# Nanobody mutants against a Peptacetobacter DUF1492 domain-containing protein

Target, the DUF1492 domain-containing protein from Peptacetobacter: MATLITRLKDKDCIKVTEEILKEYKYIKLGLKTLREQLELIDEDIISLPAVGCSERVQMSPSGSPTEDSALEIIEQKKMIEKKIEENEALIKAVDRGLNNLDLIHRQVIEYTMIDKQSWVYICDKLKYSETQLREKKKEAIKSLSYALFGYDISDEDDLLKRI

Starting nanobody, numbered sequentially along the chain: QVQLQESGGGLVQPGGSLRLSCAASGSISSFNALGWYRQAPGKQREQVATIYFGIIRYYADSVKGRFTISRDNAKNTVYLQMNSLKPEDTAVYYCNAAQFGPGSRPKDSWGQGTQVTVSS

Predicted structure:
């Protein structure tokens, strides 16, 4: 019987987690930009004749083009709101995972994946060898992977057998 | 509840291209992965490409560099551009929307599939 539910393998979860961490800074910056765009769109909606008038809007001299422009702005707002919602959900999940790491594991991820500092700098800053920090990085990525993806039904069965 | 409708499959020569489409109807806001899987005869279904959290694109190693996943947010549609097609790409391609993560009950929805055949 083929399952209809698809689950990520641990290896795939780790790969996607690494990509998320590499993009984290840009996703946060993009979120700020999206919020600023939404504020500007809200100012435009407040200025629209349909929003500033009663529900009984008289037919304008230009008619359909004016109404089409108002609908386009409202649809643009909905698209930006959806992007903000998706970005916020991902950032929240990453932040929750980072906050659950102890200090050294969090610092290794922040320096290597988010700030993209050299190993020479990081080893000097944190007072660990490169070998030690590479191992801590692997541990941290695995922990973050579980915070982002959790367990699927198939992996949950395997985990119960391992206890 | 969400319904997924695939289109764009067909027969193509090696080296050719196809573009698959998956239109989603209903609410997909609770799904954090949208993507494509494939199943060749006698083989297990495998992941091809997925957009995670609306942002992160993942590709299987076998298709990386040849396939591109994209999304049209306005049309609620996910695309798979398949270039440089090989006979081993022959399969039924399925659209999938999935929800997972801590505190969420895992669930997904599947399309009916579209056949892609690459033969000389």
């Amino acid at each position: 019987m083929a399952t209809l539910i698809t689950r990520l393998k641990d290896k795939d979860c780790i790969k996607v987690t690494e990509e998320i961490l590499k993009e984290y800074k840009y996703i946060k910056l993009g979120l700020k930009t999206l919020r600023e765009q939404l504020e500007l769109i809200d100012e435009d909606i407040i200025s629209l004749p349909a929003v500033g008038c009663s529900e009984r809007v008289q037919m304008s001299p230009s008619g359909s083009p004016t109404e089409d422009s108002a609908l386009e702005i409202i649809e643009q707002k909905k698209m930006i709101e959806k992007k903000i919602e998706e970005n916020e959900a991902l950032i929240k999940a990453v932040d929750r995972g980072l906050n659950n790491l102890d200090l050294i594991h969090r610092q290794v991820i922040e320096y290597t994946m988010i700030d993209k500092q050299s190993w020479v700098y990081i080893c000097d800053k944190l007072k660990y060898s490169e070998t030690q920090l590479r191992e801590k990085k692997k541990e941290a990525i695995k922990s973050l992977s579980y915070a982002l993806f959790g367990y699927d039904i198939s992996d949950e069965d395997d985990l119960l057998k391992r206890i | 509840q969400v319904q997924l409708q695939e289109s764009g499959g067909g027969l193509v020569q090696p080296g050719g291209s196809l573009r698959l489409s998956c239109a989603a109807s209903g609410s997909i806001s609770s799904f954090n992965a949208l993507g494509w899987y494939r199943q060749a005869p006698g083989k297990q279904r495998e992941q091809v490409a997925t957009i995670y959290f609306g942002i992160i694109r993942y590709y299987a190693d076998s298709v990386k560099g040849r396939f591109t996943i994209s999304r049209d947010n306005a049309k609620n549609t996910v695309y798979l551009q398949m270039n440089s097609l090989k006979p081993e790409d022959t399969a039924v391609y399925y659209c999938n929307a999935a929800q997972f993560g801590p505190g969420s009950r895992p669930k997904d929805s599947w399309g009916q599939g579209t056949q892609v055949t690459v033969s000389s």

All structures and binding outcomes here came from computational prediction, and none was measured experimentally.

## 1. p.Ser29Asn and p.Phe100Gln

Combining p.Ser29Asn in CDR1 with p.Phe100Gln in CDR3 sharply decreased predicted affinity, leaving the starting nanobody as the current lead. Binder Ser29 had only grazed target Lys82, whereas binder Phe100 had packed against target Phe149. The mutant could not be placed reliably on the target, so its contacts were unknown. Trading an aromatic ring for a polar amide may have cost hydrophobic packing, but the effects of the two mutations could not be separated.

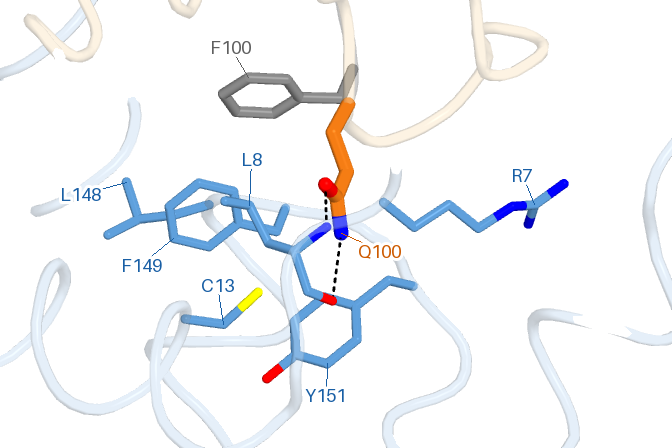
Close-up of p.Phe100Gln, with the old side chain in gray, the new one in orange and target residues, including Leu8, Leu148 and Phe149, in blue. Each close-up shows one of several predicted models, with close polar atoms joined by dashes; only those that persist from model to model count as bonds in the text.

## 2. p.Phe100Tyr

With p.Phe100Tyr in CDR3, predicted affinity was essentially unchanged, and the current lead was kept. Tyrosine packed against target Phe149 as phenylalanine had. The nanobody shifted, and its framework Tyr37 gained contact with target Lys9. The retained ring probably preserved the packing, while the added hydroxyl brought no evident benefit.

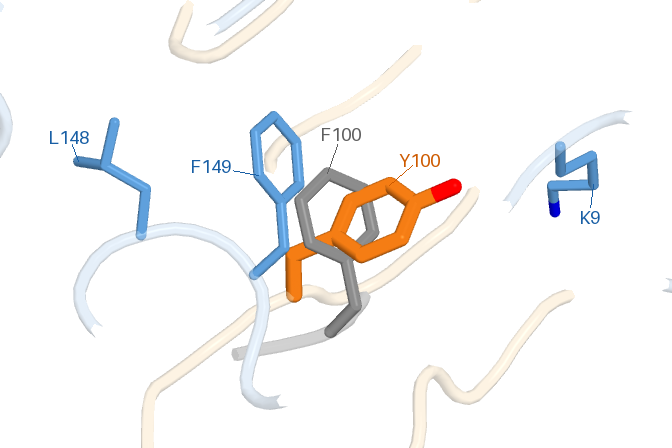
Close-up of p.Phe100Tyr with target Lys9, Leu148 and Phe149.

## 3. p.Pro102Val

Predicted affinity decreased with p.Pro102Val in CDR3, and the mutation was dropped. Proline had rested against target Ala147 and Gly150, where a helix gives way to a loop. The valine mutant had no dependable binding position. Both residues are nonpolar, so the loss may have reflected proline's shape or its restraint of the CDR3 backbone.

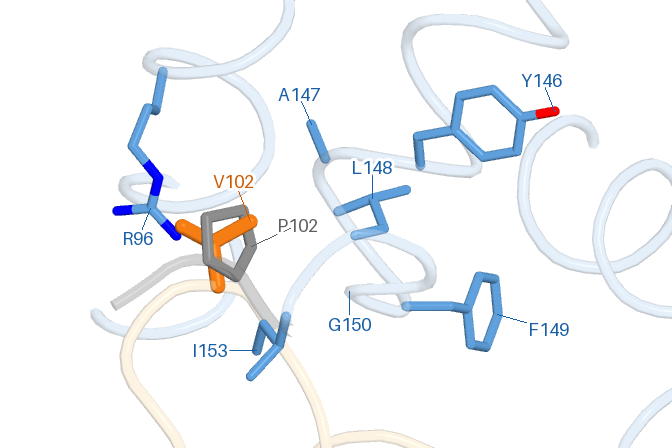
Close-up of p.Pro102Val with target residues including Ala147, Phe149 and Gly150.

## 4. p.Ile55Phe

The CDR2 mutation p.Ile55Phe caused a large decrease in predicted affinity and was not retained. Isoleucine had fitted against Ile27, Asn87 and Leu90 on the target's helices. With phenylalanine, the prediction did not settle on a complex. The ring was plausibly too bulky for this site, despite being hydrophobic.

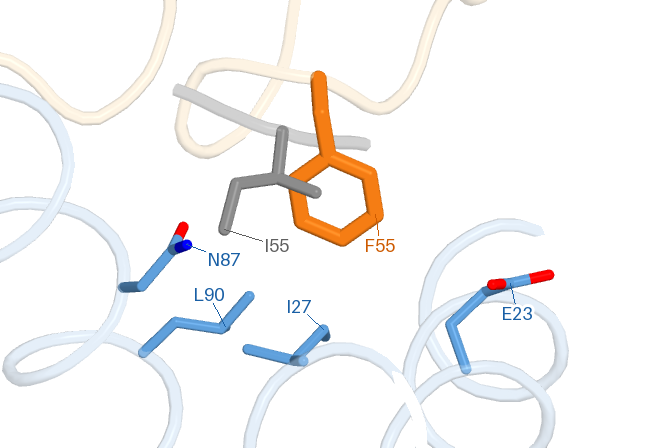
Close-up of p.Ile55Phe with target Glu23, Ile27, Asn87 and Leu90.

## 5. p.Tyr58Met and p.Ser104Gly

Together, p.Tyr58Met in CDR2 and p.Ser104Gly in CDR3 increased predicted affinity, and this mutant became the current lead. Methionine lay against target Lys15 and Val16, as tyrosine had. Neither serine nor glycine at binder position 104 made a persistent contact.

The nanobody also moved on the target. Its Ile56 exchanged target Glu23 for Glu19, its Asn73 reached target Lys82, and its Ile55 lost target Asn87. Flexible methionine may have adapted better to the valine and the lysine's hydrocarbon stem, or glycine may have eased the CDR3 conformation. Neither mutation was tested alone, so the gain belonged to the pair.

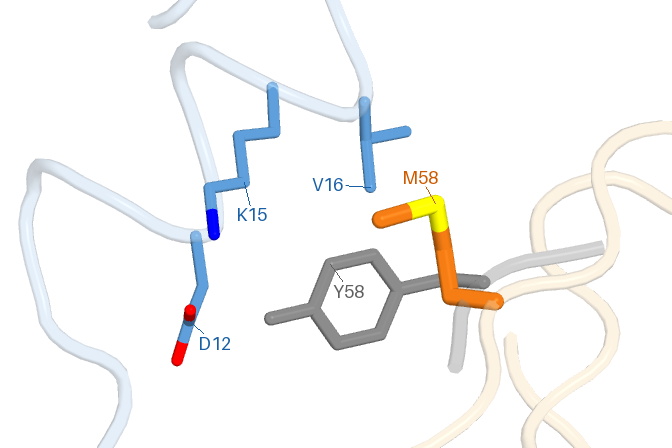
Close-up of p.Tyr58Met with target Asp12, Lys15 and Val16.

## 6. p.Tyr52Asn

Introducing p.Tyr52Asn into CDR2 decreased predicted affinity steeply, so the current lead stood. Tyrosine had covered target Val16 and Phe149, two hydrophobic residues from separate helices. No trustworthy arrangement emerged for the mutant. Asparagine was probably too short and polar to replace the ring across that surface.

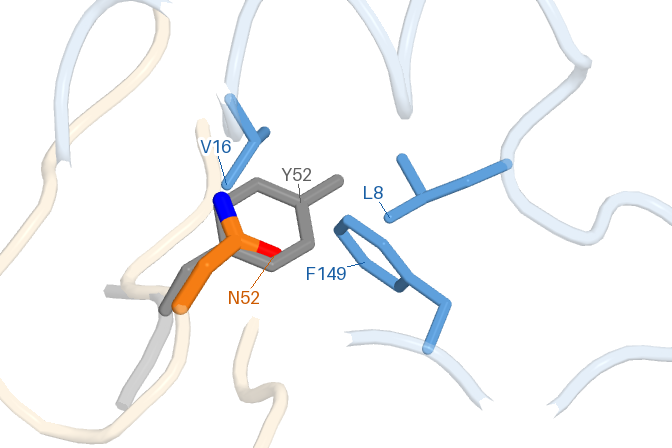
Close-up of p.Tyr52Asn with target Leu8, Val16 and Phe149.

## 7. p.Met58Glu

A large decrease in predicted affinity followed p.Met58Glu in CDR2, and methionine was kept. It had packed against target Lys15 and Val16, but the glutamate mutant's placement was uncertain. Although glutamate could in principle pair with lysine, the site seemed to favor uncharged packing, which both tyrosine and methionine had supplied.

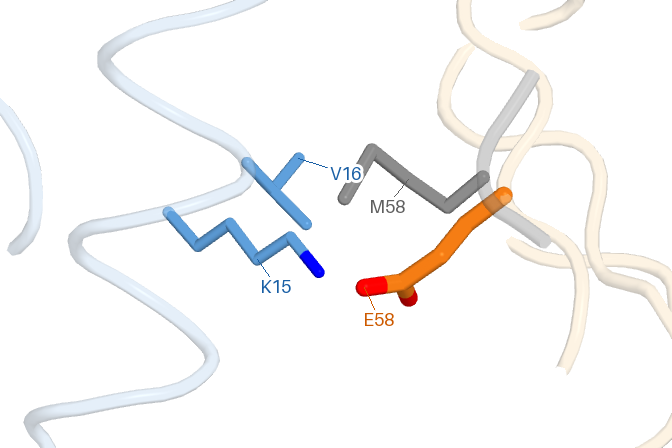
Close-up of p.Met58Glu with target Lys15 and Val16.

## 8. p.Gln99Lys and p.Gly101Phe

The CDR3 pair p.Gln99Lys and p.Gly101Phe left predicted affinity about level and was not carried forward. Binder position 99 had no lasting target contact with either side chain. Binder Gly101 had formed a backbone-to-backbone hydrogen bond with target Phe149, whereas phenylalanine only brushed target Phe149 and Gly150. Elsewhere, binder Ser29 gained contact with target Glu86, and binder Asn73 lost target Lys82. The hydrogen bond thus appeared dispensable in this mutant, perhaps because other changes offset its loss.

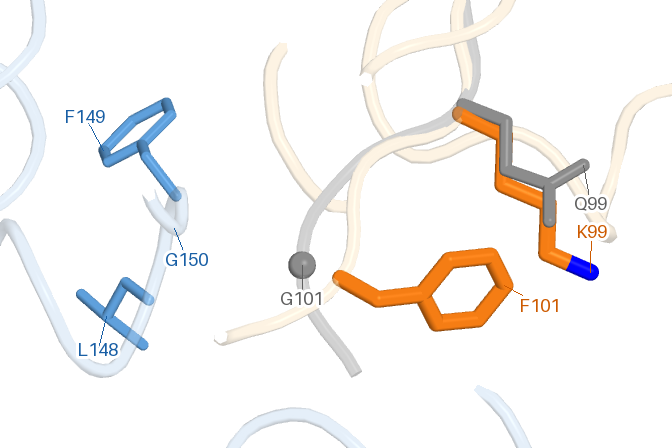
Close-up of p.Gly101Phe and p.Gln99Lys with target Leu148, Phe149 and Gly150.

## 9. p.Tyr52Arg

Predicted affinity decreased greatly with p.Tyr52Arg in CDR2, which was discarded. In the current lead, tyrosine packed on target Val16 and Phe149; with arginine, no convincing complex was obtained. Arginine has ample reach but would bring a charge to a hydrophobic patch. Taken with the asparagine result, this suggested that the site needed a broad nonpolar face as well as length.

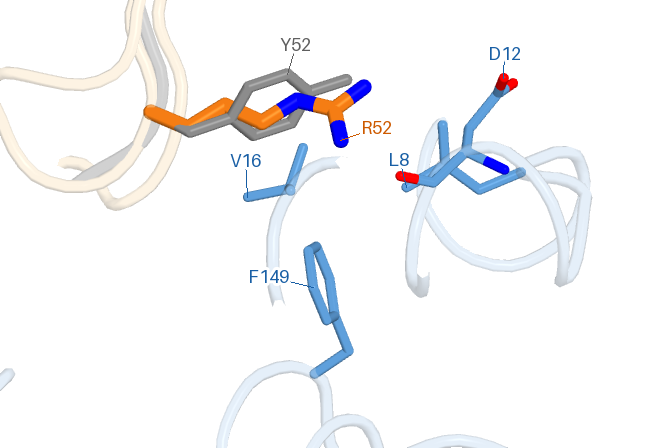
Close-up of p.Tyr52Arg, overlaid on the current lead's pose, with target Leu8, Asp12, Val16 and Phe149.

## 10. p.Phe53Val and p.Pro102Ala

The mutant carrying p.Phe53Val in CDR2 and p.Pro102Ala in CDR3 showed a severe decrease in predicted affinity and was set aside. Binder Phe53 had nestled among target Val16, Ile20, Leu90, Leu148 and Phe149, while binder Pro102 made only glancing contact with target Ala147 and Leu148. The mutant's position could not be established. Valine would probably underfill the hydrophobic site, but replacing Pro102 alone had already been unfavorable, so either mutation could have contributed.

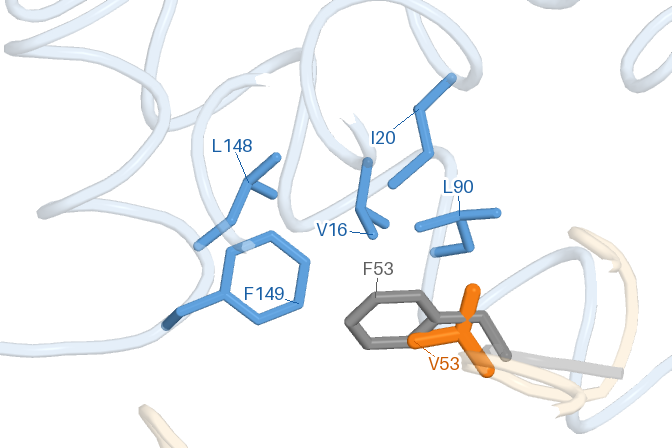
Close-up of p.Phe53Val with target Val16, Ile20, Leu90, Leu148 and Phe149.

## 11. p.Ile55Val

With p.Ile55Val in CDR2, predicted affinity increased, making this mutant the current lead. Isoleucine had by then been packing only against target Ile27. Valine kept that contact and added target Glu86, Asn87 and Leu90 as the nanobody shifted, and binder Ile56 regained target Glu23. Removing one carbon apparently let the loop sit closer to the helices, consistent with the poor result for bulky phenylalanine.

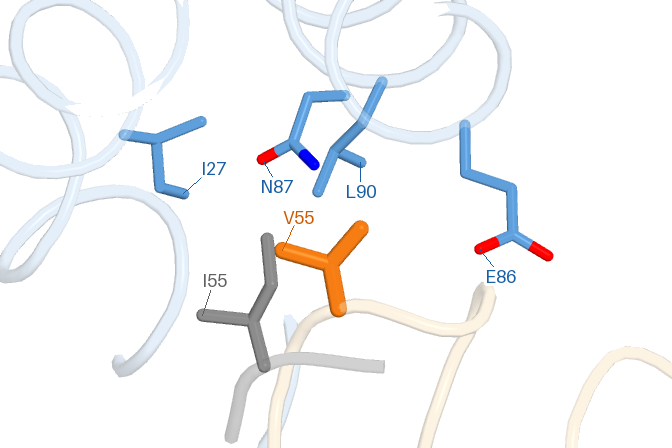
Close-up of p.Ile55Val with target Ile27, Glu86, Asn87 and Leu90.

## 12. p.Ser30Asp

The CDR1 mutation p.Ser30Asp increased predicted affinity and was incorporated into the current lead. Neither serine nor aspartate touched the target consistently, so the contacts did not explain the gain. An effect on loop shape or longer-range electrostatics was possible.

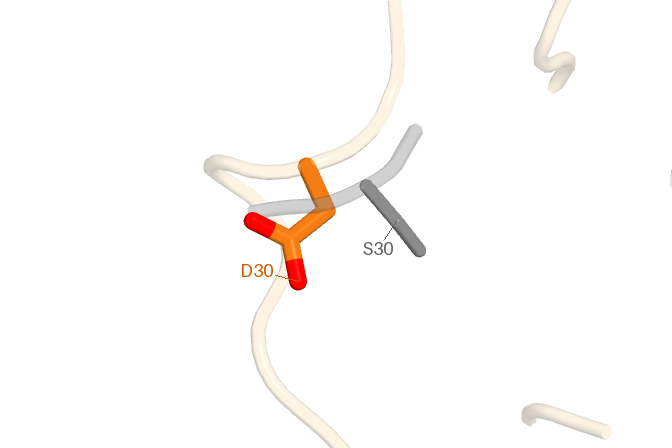
Close-up of p.Ser30Asp, with no target residue near enough to be drawn.

## 13. p.Met58Glu

Tested in the updated lead, p.Met58Glu in CDR2 decreased predicted affinity heavily and was rejected. Methionine now lay against target Lys15 and Glu19, while the mutant again lacked a well-defined binding mode. Glutamate probably sacrificed nonpolar packing and may also have been repelled by target Glu19. The intervening mutations had not made the charge acceptable.

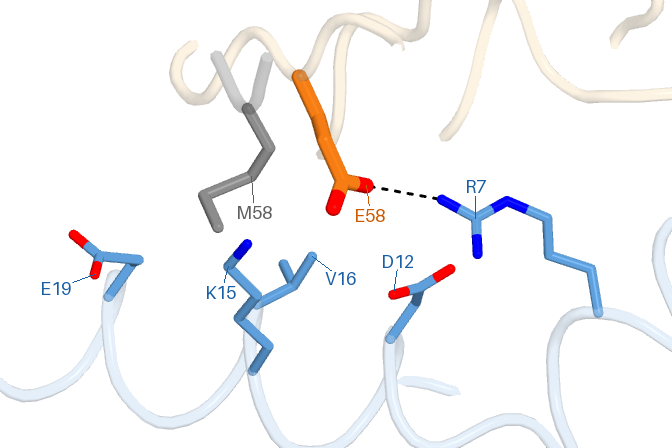
Close-up of p.Met58Glu with target residues including Lys15, Val16 and Glu19.

## 14. p.Ser29Gln and p.Gly101Ala

Pairing p.Ser29Gln in CDR1 with p.Gly101Ala in CDR3 decreased predicted affinity, and neither was kept. Where serine had grazed target Lys82, glutamine packed against it and hydrogen-bonded to target Glu86. Alanine lost glycine's backbone hydrogen bond to target Phe149 and only skimmed target Phe149, Gly150 and Tyr151. Binder Trp110 gained a hydrogen bond to the backbone of target Leu4, while binder Val55 lost contact with target Glu86.

The new hydrogen bonds therefore brought no net benefit. The lost backbone bond may have mattered, but the mutant with Phe101 had lost it without a clear penalty, so the cause remained unresolved.

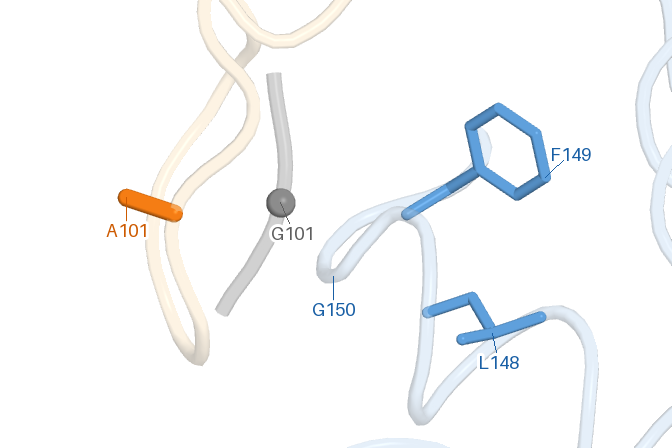
Close-up of p.Gly101Ala with target Leu148, Phe149 and Gly150.

## 15. p.Tyr52Ser

For p.Tyr52Ser in CDR2, the decrease in predicted affinity was large, and the current lead was unchanged. Tyrosine had still spanned target Val16 and Phe149, whereas the serine mutant could not be positioned with any certainty. Serine retained a hydroxyl but no ring. As with asparagine and arginine, losing the aromatic surface was the likeliest explanation.

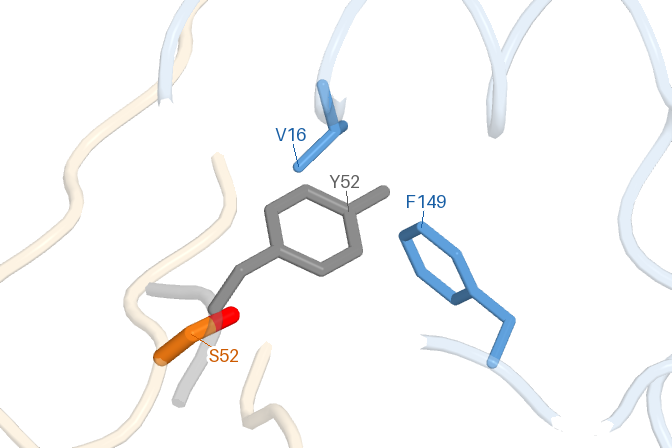
Close-up of p.Tyr52Ser, overlaid on the current lead's pose, with target Val16 and Phe149.

## The best design and what the predictions favored

The best design came from mutant 12 and carried p.Ser30Asp, p.Ile55Val, p.Tyr58Met and p.Ser104Gly. Its predicted affinity was far higher than that of the starting nanobody, and its modelled interface was well defined.

Final nanobody: QVQLQESGGGLVQPGGSLRLSCAASGSISDFNALGWYRQAPGKQREQVATIYFGVIRMYADSVKGRFTISRDNAKNTVYLQMNSLKPEDTAVYYCNAAQFGPGGRPKDSWGQGTQVTVSS

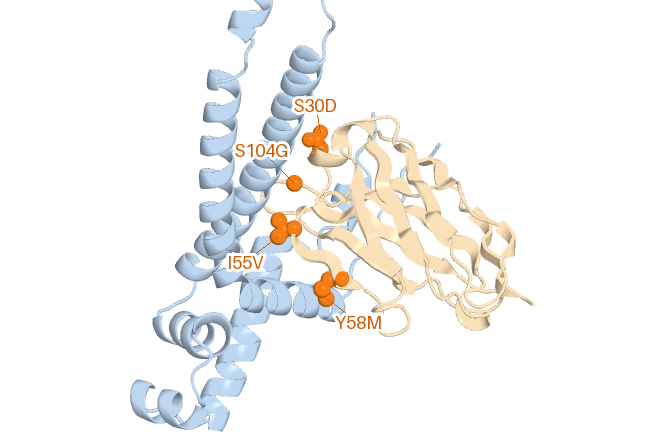
The whole final complex, with the target in pale blue, the binder in pale orange and side chains that differ from the start as orange spheres.

The predictions favored aromatic side chains around target Phe149. Binder Tyr52 bridged it and target Val16, binder Phe53 joined it to target Ile20, Leu90 and Leu148, and binder Phe100 covered it and target Leu8. The evidence was strongest for Tyr52. Phe53 was changed only in a pair, and position 100 also accepted tyrosine.

Beside this cluster, the predictions favored small, branched valine at binder position 55, against target Ile27, Glu86, Asn87 and Leu90. Position 58 suited an uncharged side chain such as methionine, against target Lys15 and Glu19. Binder Asp30 helped without a clear contact, and Gly104 was supported only alongside Met58.

Several unchanged binder residues completed the modelled interface. Ile56 lay along target Glu19, Ile20 and Glu23, framework Arg71 formed a salt bridge with target Glu86, and Gly101 hydrogen-bonded to the backbone of target Phe149. Arg105 contacted target Leu159, while Asp108 and Trp110 met target Thr6.

The predictions argued against small polar or charged replacements for binder Tyr52, a bulky ring at position 55, glutamate at position 58 and valine in place of Pro102. Overall, they favored keeping the aromatic cluster intact and fitting modest nonpolar side chains around it.